User: Which surface of this bacterial phage protein does the minibinder cover?

Target: MSILSGVLVTRVTHGYGVSRKSGSPVPYDFAQVEYLAPANNVNKPECNITSWGYEVRQLALRNDAATIKELSDCPKLVAVDLVLEADPSNPTRNVVVAFQATKKPL

Starting binder: SLPSIGAKALNSDLSPAQAAALGRAFLREAEADLRGKSEQSLLRDGGQSKDEIRSMIRETRAFLRQIKAAPEDEDLAFRFQFKLRDRFLAD

Predicted complex (target, then binder):
């Protein structure tokens, strides 16, 4: 279990249905969370790019009804902590399982 | 096949290595379609225009170059997978 602290969630998505764009019907069902992270800087001998602001990042959301319901209620564009766990089916990846109020007091 | 590629893109959370393998499989199938099928044949099956296929090929090649330089970059792999998802969901 790990915590991704103080992030701004922009969108929580549950997508399901049947795609036909591959030429045959393909059923699908996925869940995800999008959030803002500080923009990256590049500092190399021939490339120096400084950025101020944020860029969108994504994490998988644990795809069960209770977790999706909880994250659907997550405040958007308000600092929250995301609770992450290793995905049992792919342990190299974290999935979002919950959110909580940011523990850092103002 | 494109359907099996679509199923993985839409339904699996892929590691960087799995995403690279999927990207290579997509290039092979998409380039074969681009060279071997007419625009009408591709669209009639509910598929994509040749311009859409060319765009996906460009994005896939860019991803494969980037992931080769950073083989364990999970964020890069997830971004590519989401782009592929979007292409299989678009009308």
């Amino acid at each position: 279990m790990s915590i991704l602290s103080g992030v701004l969630v922009t969108r929580v998505t549950h997508g399901y249905g049947v795609s036909r764009k591959s030429g045959s019907p393909v059923p699908y069902d996925f869940a995800q969370v999008e959030y803002l992270a500080p923009a990256n800087n590049v500092n190399k001998p021939e490339c120096n790019i400084t950025s101020w602001g944020y860029e969108v990042r994504q994490l998988a959301l644990r795809n069960d009804a209770a977790t999706i319901k909880e994250l659907s209620d997550c405040p958007k564009l308000v600092a929250v902590d995301l609770v992450l766990e290793a995905d049992p089916s792919n342990p190299t990846r974290n999935v979002v399982v919950a959110f909580q109020a940011t523990k850092k007091p103002l | 096949s494109l359907p099996s590629i679509g199923a993985k893109a839409l339904n699996s959370d892929l590691s960087p290595a799995q995403a690279a393998a999927l990207g290579r499989a997509f290039l092979r199938e998409a380039e074969a379609d681009l060279r071997g099928k007419s625009e009408q044949s591709l669209l009639r099956d509910g598929g994509q225009s040749k311009d859409e296929i060319r765009s996906m090929i460009r994005e896939t090649r860019a991803f494969l170059r980037q992931i080769k330089a950073a083989p364990e970059d999970e964020d890069l792999a997830f971004r590519f997978q989401f782009k592929l998802r979007d292409r299989f969901l678009a009308d």

Expert: It covers a set of strands and their neighboring loops. The binder's first helix lies against target S22, S24 and Y28, and the loop after it reaches target N90 and R93. Its fifth helix runs from target R57 and Q58, past Q32 and F30, to K21. All structures and binding effects here are computed, and would need experiments to confirm them.

User: With that binder as the template, what does Q48K/D75A do?

Expert: The variant ranks about the same, so the template stays. Loop residue K48 gains a hydrogen bond to the backbone of target K21, while A75 in the fifth helix gives up most of the contact with target R57. These effects may cancel, or both may be small.

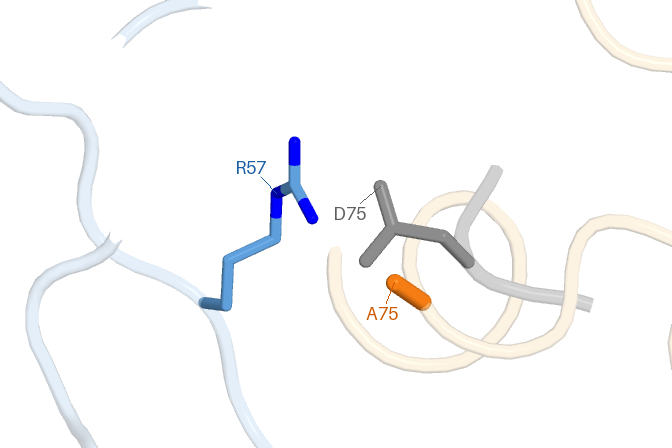
D75A beside target R57, with the old side chain gray, the new one orange and the target blue. In every panel, a dashed line is a polar contact in that particular model; a bond that most other predictions lack is treated as absent in the text.

User: And F82Y/R85V?

Expert: Predicted affinity falls. In the template's fifth helix, F82 rests on target Q32 and R85 on target F30. Valine may be too short to reach, but the variant has no reliable pose, and neither mutation can be singled out.

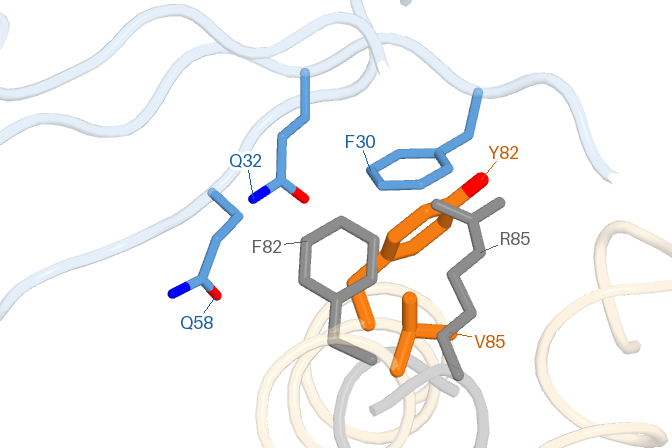
F82Y/R85V with target F30, Q32 and Q58.

User: What about R87D?

Expert: It ranks lower. R87, also in the fifth helix, only grazes target K21, and the variant cannot be placed with confidence, so the contacts leave this unexplained.

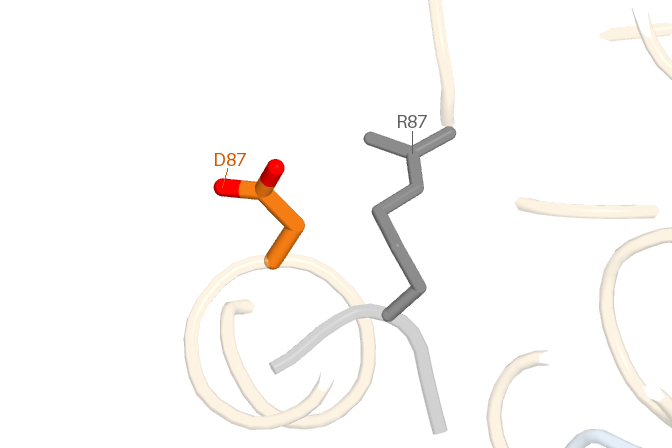
R87D, with no target residue near enough to draw.

User: How does S15T/D75W fare?

Expert: The pair is predicted to impair binding. Loop residue S15 brushes target N90, T92 and R93, while D75 lies against target R57. Tryptophan adds bulk and removes a negative charge beside that arginine, a plausible cost, though the pose is uncertain and S15T may contribute.

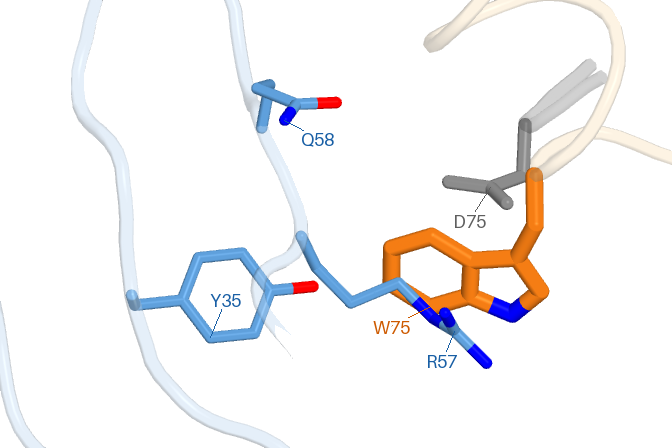
D75W laid onto the template's pose, with target Y35, R57 and Q58.

User: What happens with E52F?

Expert: Predicted affinity falls. E52, in the fourth helix, has no consistent target contact, and the variant has no dependable pose to suggest a cause.

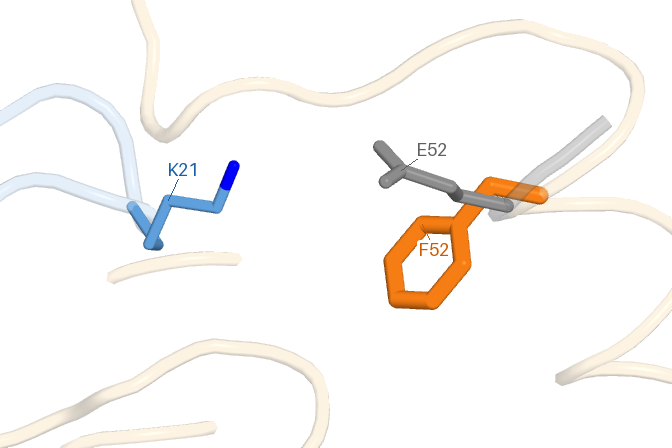
E52F laid onto the template's pose, near target K21.

User: And L2V?

Expert: This variant ranks lower. L2, early in the first helix, leans on target S22. A shorter, beta-branched valine might reach less well or suit the helix less, although its placement is unresolved.

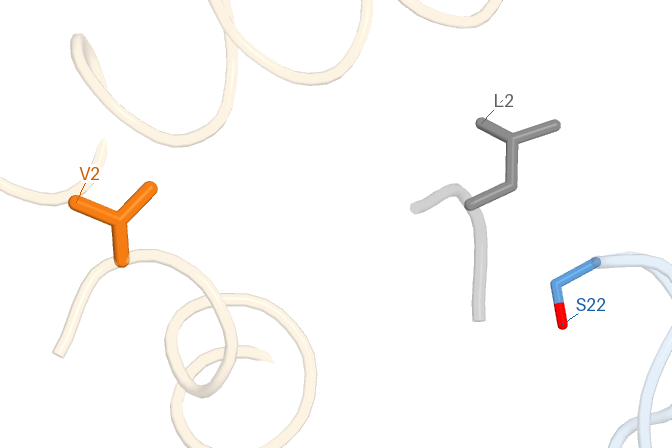
L2V laid onto the template's pose, beside target S22.

User: What does D13K/F82Y do?

Expert: It is predicted to impair binding. Loop residue D13 sits near the like charge of target D87, so lysine might seem suitable, but target R93 is also close. No trustworthy pose emerges. F82Y, which alters the ring resting on target Q32, also appears in an earlier lower-ranked variant, so lysine cannot be assigned the blame.

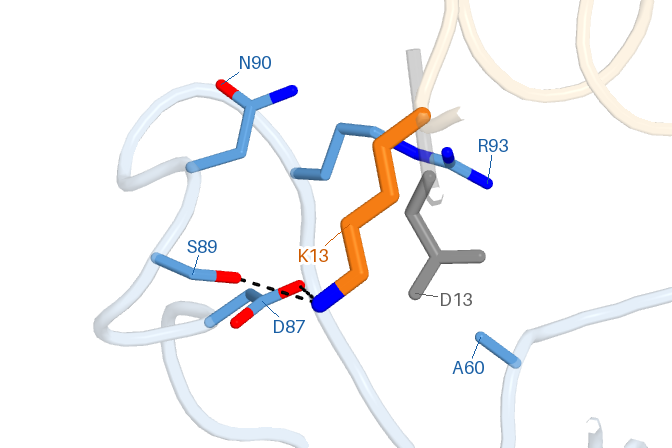
D13K among target A60, D87, N90 and R93.

User: How about E52D?

Expert: The ranking hardly moves, and the template is kept. Neither acid contacts the target consistently, though elsewhere binder D13 settles against target R93.

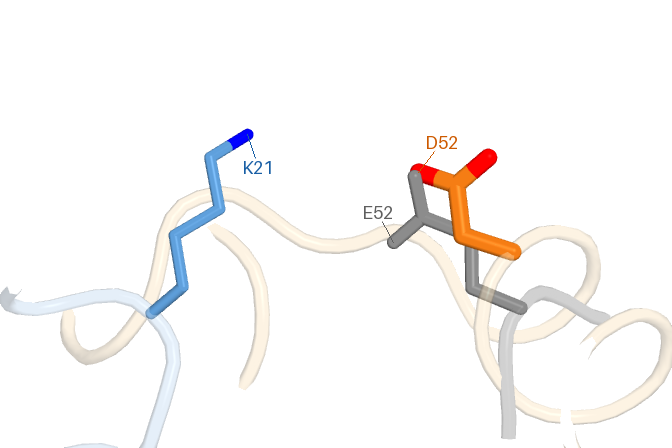
E52D near target K21.

User: And D13N?

Expert: Predicted affinity rises sharply, and this becomes the template. Aspartate puts a negative charge beside target D87, whereas asparagine is similar in size, neutral and able to donate hydrogen bonds. N13 bonds to target D87, R93 and the backbone of N94, nestles against A60 and R93, and keeps its own backbone bond to N90. Turning repulsion into hydrogen bonding probably explains the gain, even though binder F78 loses contact with target R93, and binder L89 with target F30.

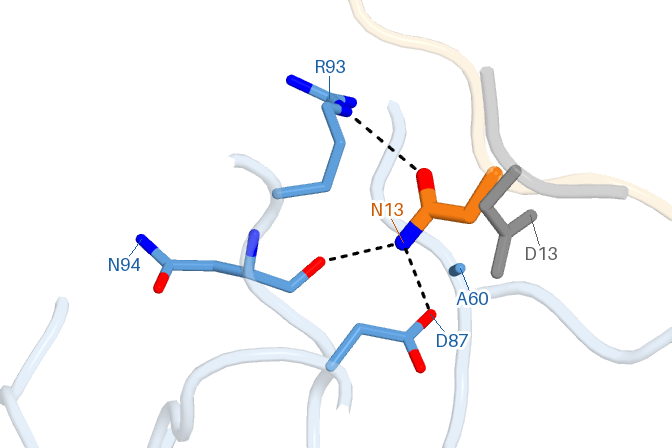
D13N with target A60, D87, R93 and N94.

User: What does N13L/F78W do on that template?

Expert: It ranks far lower. Leucine cannot make the side-chain hydrogen bonds of N13, and tryptophan enlarges a fifth-helix residue that meets target Q58. Either could matter, and there is no reliable pose to consult.

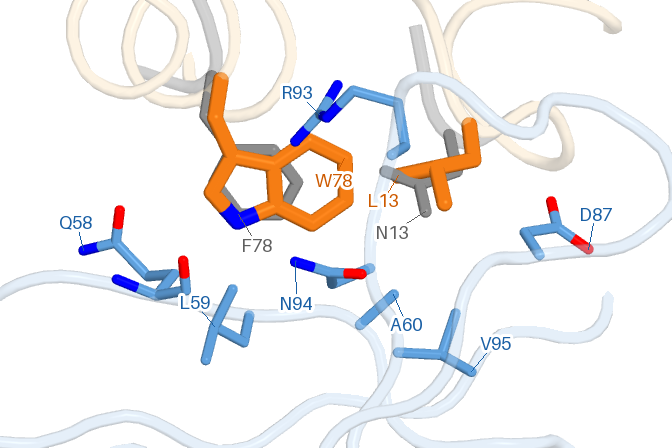
N13L/F78W with target Q58, A60, D87, R93 and N94.

User: And S15V/F88Y?

Expert: Predicted affinity falls steeply. S15 touches the target only lightly, while F88, late in the fifth helix, lies against target K21 and S22 and bonds through its backbone to S19. Valine might disturb the binder's loop, or tyrosine's hydroxyl might fit poorly, but the variant's pose is too uncertain to say.

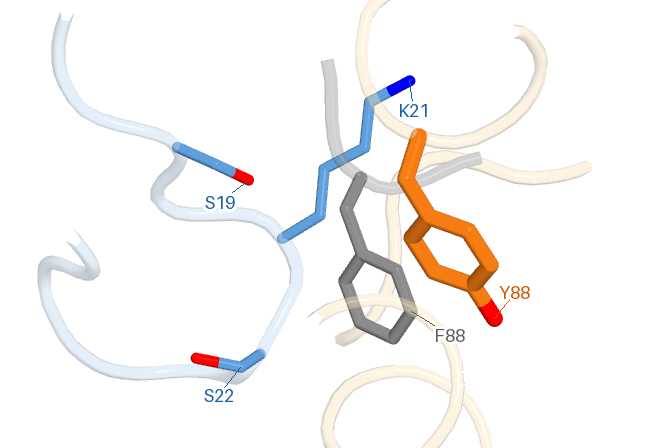
F88Y beside target S19, K21 and S22.

User: What about F78D/R87F?

Expert: The pair is predicted to improve binding, and both mutations enter the template. Position 78 trades contact with target Q58 for a salt bridge to target R93, and binder L89 regains target F30. Position 87 just skims target K21 before and after. The salt bridge is a likely contributor, but no variant separates the two mutations.

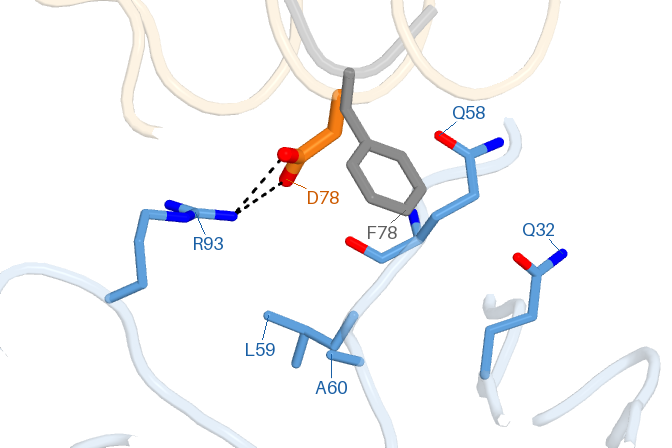
F78D with target Q32, Q58, L59, A60 and R93.

User: How does F88E compare?

Expert: It ranks lower. Glutamate hydrogen-bonds to target S19 and still meets K21, but the ring's contact with S22 disappears. Binder L2, P3 and N13 also lose contact with target S22, S24 and A60, respectively, and binder R79 approaches the like charge of target R57. The aromatic ring seems to seat the binder better than the polar replacement does.

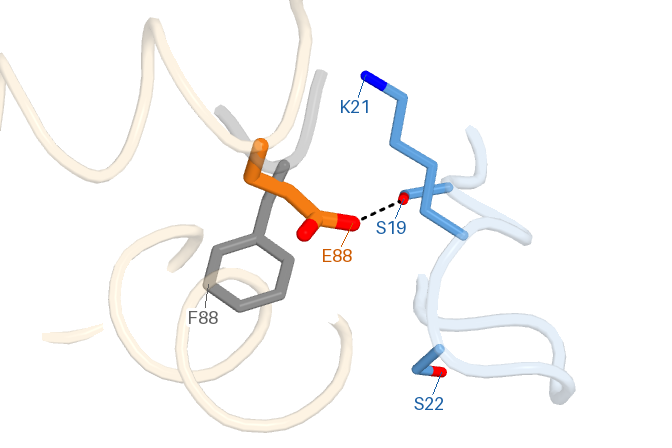
F88E beside target S19, K21 and S22.

User: And P3Q/Q48E?

Expert: Predicted affinity is essentially unchanged, so neither is carried forward. In the first helix, Q3 exchanges proline's contact with target S22 for V26 and bonds to the backbone of target P25. E48, however, loses glutamine's hold on target K21, and binder N13 loses its hydrogen bond to target R93. Gains and losses may balance.

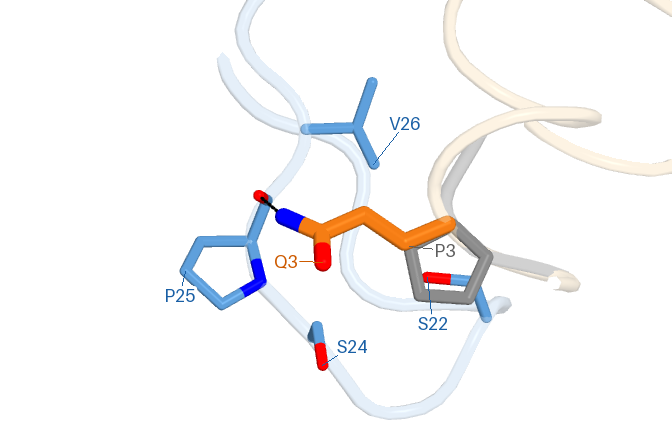
P3Q with target S22, S24, P25 and V26.

User: What does G6A/G47Q do?

Expert: This variant ranks higher and becomes the template. Where glycine only grazes target K21, loop residue Q47 lies against target S22 and G23. A6 lightly touches target S22 and V26, and may steady the first helix, since alanine favors helices more than glycine does. Either mutation could supply the gain, which comes despite binder N13 losing its hydrogen bond to target R93.

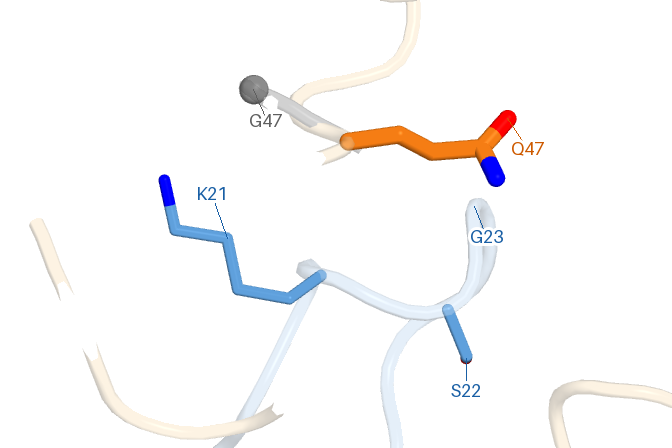
G47Q beside target K21, S22 and G23.

User: How about N11M/L14G?

Expert: It is predicted to impair binding severely. N11, in the first helix, bonds to the backbone of target P27 and D29 and rests on Y28, whereas methionine makes no lasting contact. G14 keeps the backbone bond to target R93 but may loosen the loop. Binder N13 also loses its bond to target N94, and binder E74 its packing against target R93. Both mutations could be costly.

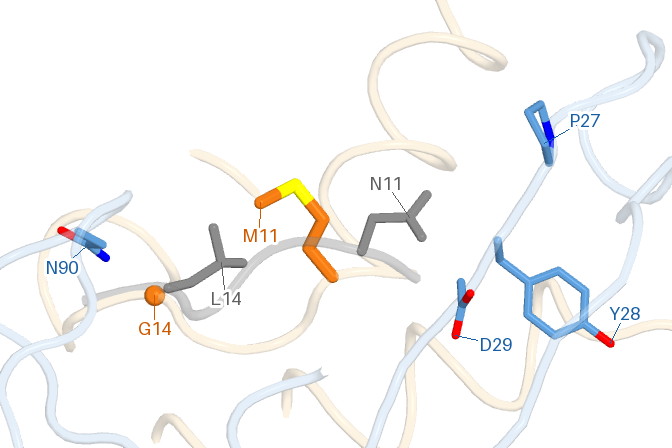
N11M/L14G with target P27, Y28, D29 and N90.

User: And N13A/D75Q?

Expert: Predicted affinity falls a long way. A13 still meets target N90 and R93 but cannot bond to D87 or N94 as asparagine does. Q75 replaces the template's salt bridge to target R57 with a hydrogen bond, and binder Q47 slips off target S22 and G23. The lost polar interactions probably matter, in unknown shares.

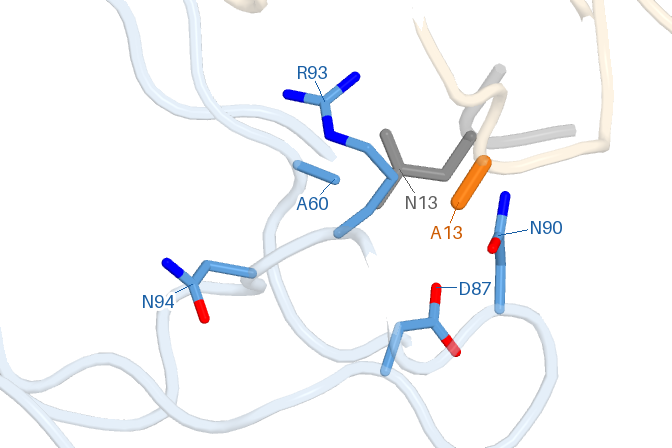
N13A among target A60, D87, N90, R93 and N94.

User: What happens with N13T/R85W?

Expert: The variant ranks far lower. Threonine keeps the bonds to target D87 and N90, but loses the one to N94 and the fit against A60 and R93. W85 stays on target F30 without arginine's hydrogen bond to target Q32, which binder F82 also leaves. Threonine may be an incomplete substitute for the amide, though R85W could also account for the drop.

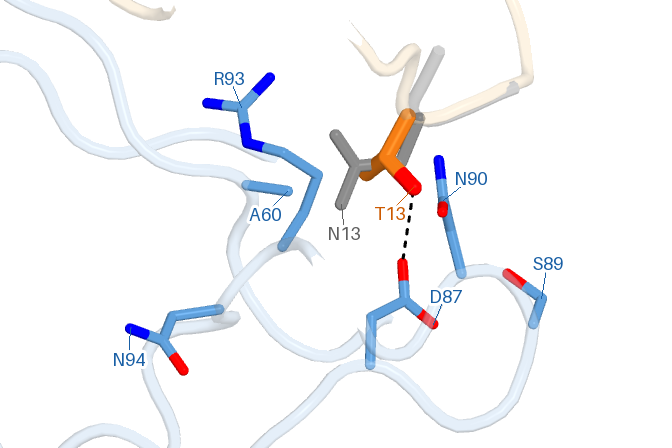
N13T with target A60, D87, N90, R93 and N94.

User: And A6Q/E74W?

Expert: There is a large fall in predicted affinity. Q6 adds hydrogen bonds to target S19 and S22, but binder Q47 loses target S22 and G23, perhaps through crowding. In the fifth helix, W74 lies on target T92 and R93 but forfeits glutamate's salt bridge to R93. The new contacts apparently fail to make up for those lost.

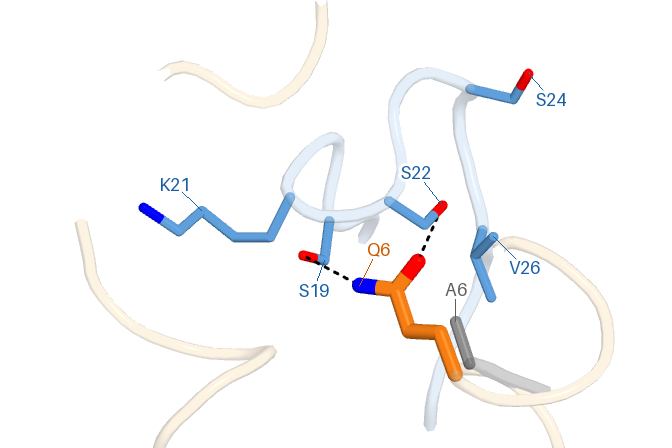
A6Q with target S19, K21, S22, S24 and V26.

User: Which design ranks highest overall, and what does this target want from a binder?

Expert: The best is G6A/D13N/G47Q/F78D/R87F, which ranks far higher than the start and has a confidently predicted interface.

Its sequence: SLPSIAAKALNSNLSPAQAAALGRAFLREAEADLRGKSEQSLLRDGQQSKDEIRSMIRETRAFLRQIKAAPEDEDLADRFQFKLRDFFLAD

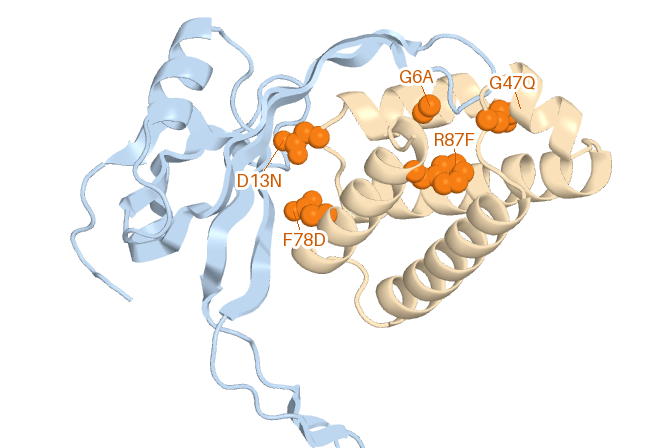
The final complex, with the target pale blue, the binder pale orange and side chains that differ from the start as orange spheres.

The predictions most clearly favor asparagine at binder position 13, where a compact, neutral amide bonds to target D87 and the backbone of N94 while fitting against A60 and R93. It is the only gain traced to a single mutation. They also favor acids at binder 74 and 78, facing target R93, and at 75, facing target R57, along with an asparagine at 11 for the backbone of target P27 and D29. That evidence comes from paired mutations, and alanine at 75 is tolerated in one early pair.

Elsewhere, the favored design sets binder L10 and L89 on target Y28, binder R85 and L89 on target F30, and binder F82 and R85 at target Q32. Binder L2, P3, Q47 and aromatic F88 surround the target loop at S22, with a small alanine nearby at binder position 6.

The predictions argue against an acid at binder 13, 87 or 88, valine at 2 and phenylalanine at 52. Less directly, they disfavor replacing either interface asparagine, putting a long side chain at 6, or trading salt bridges for bulky aromatic rings.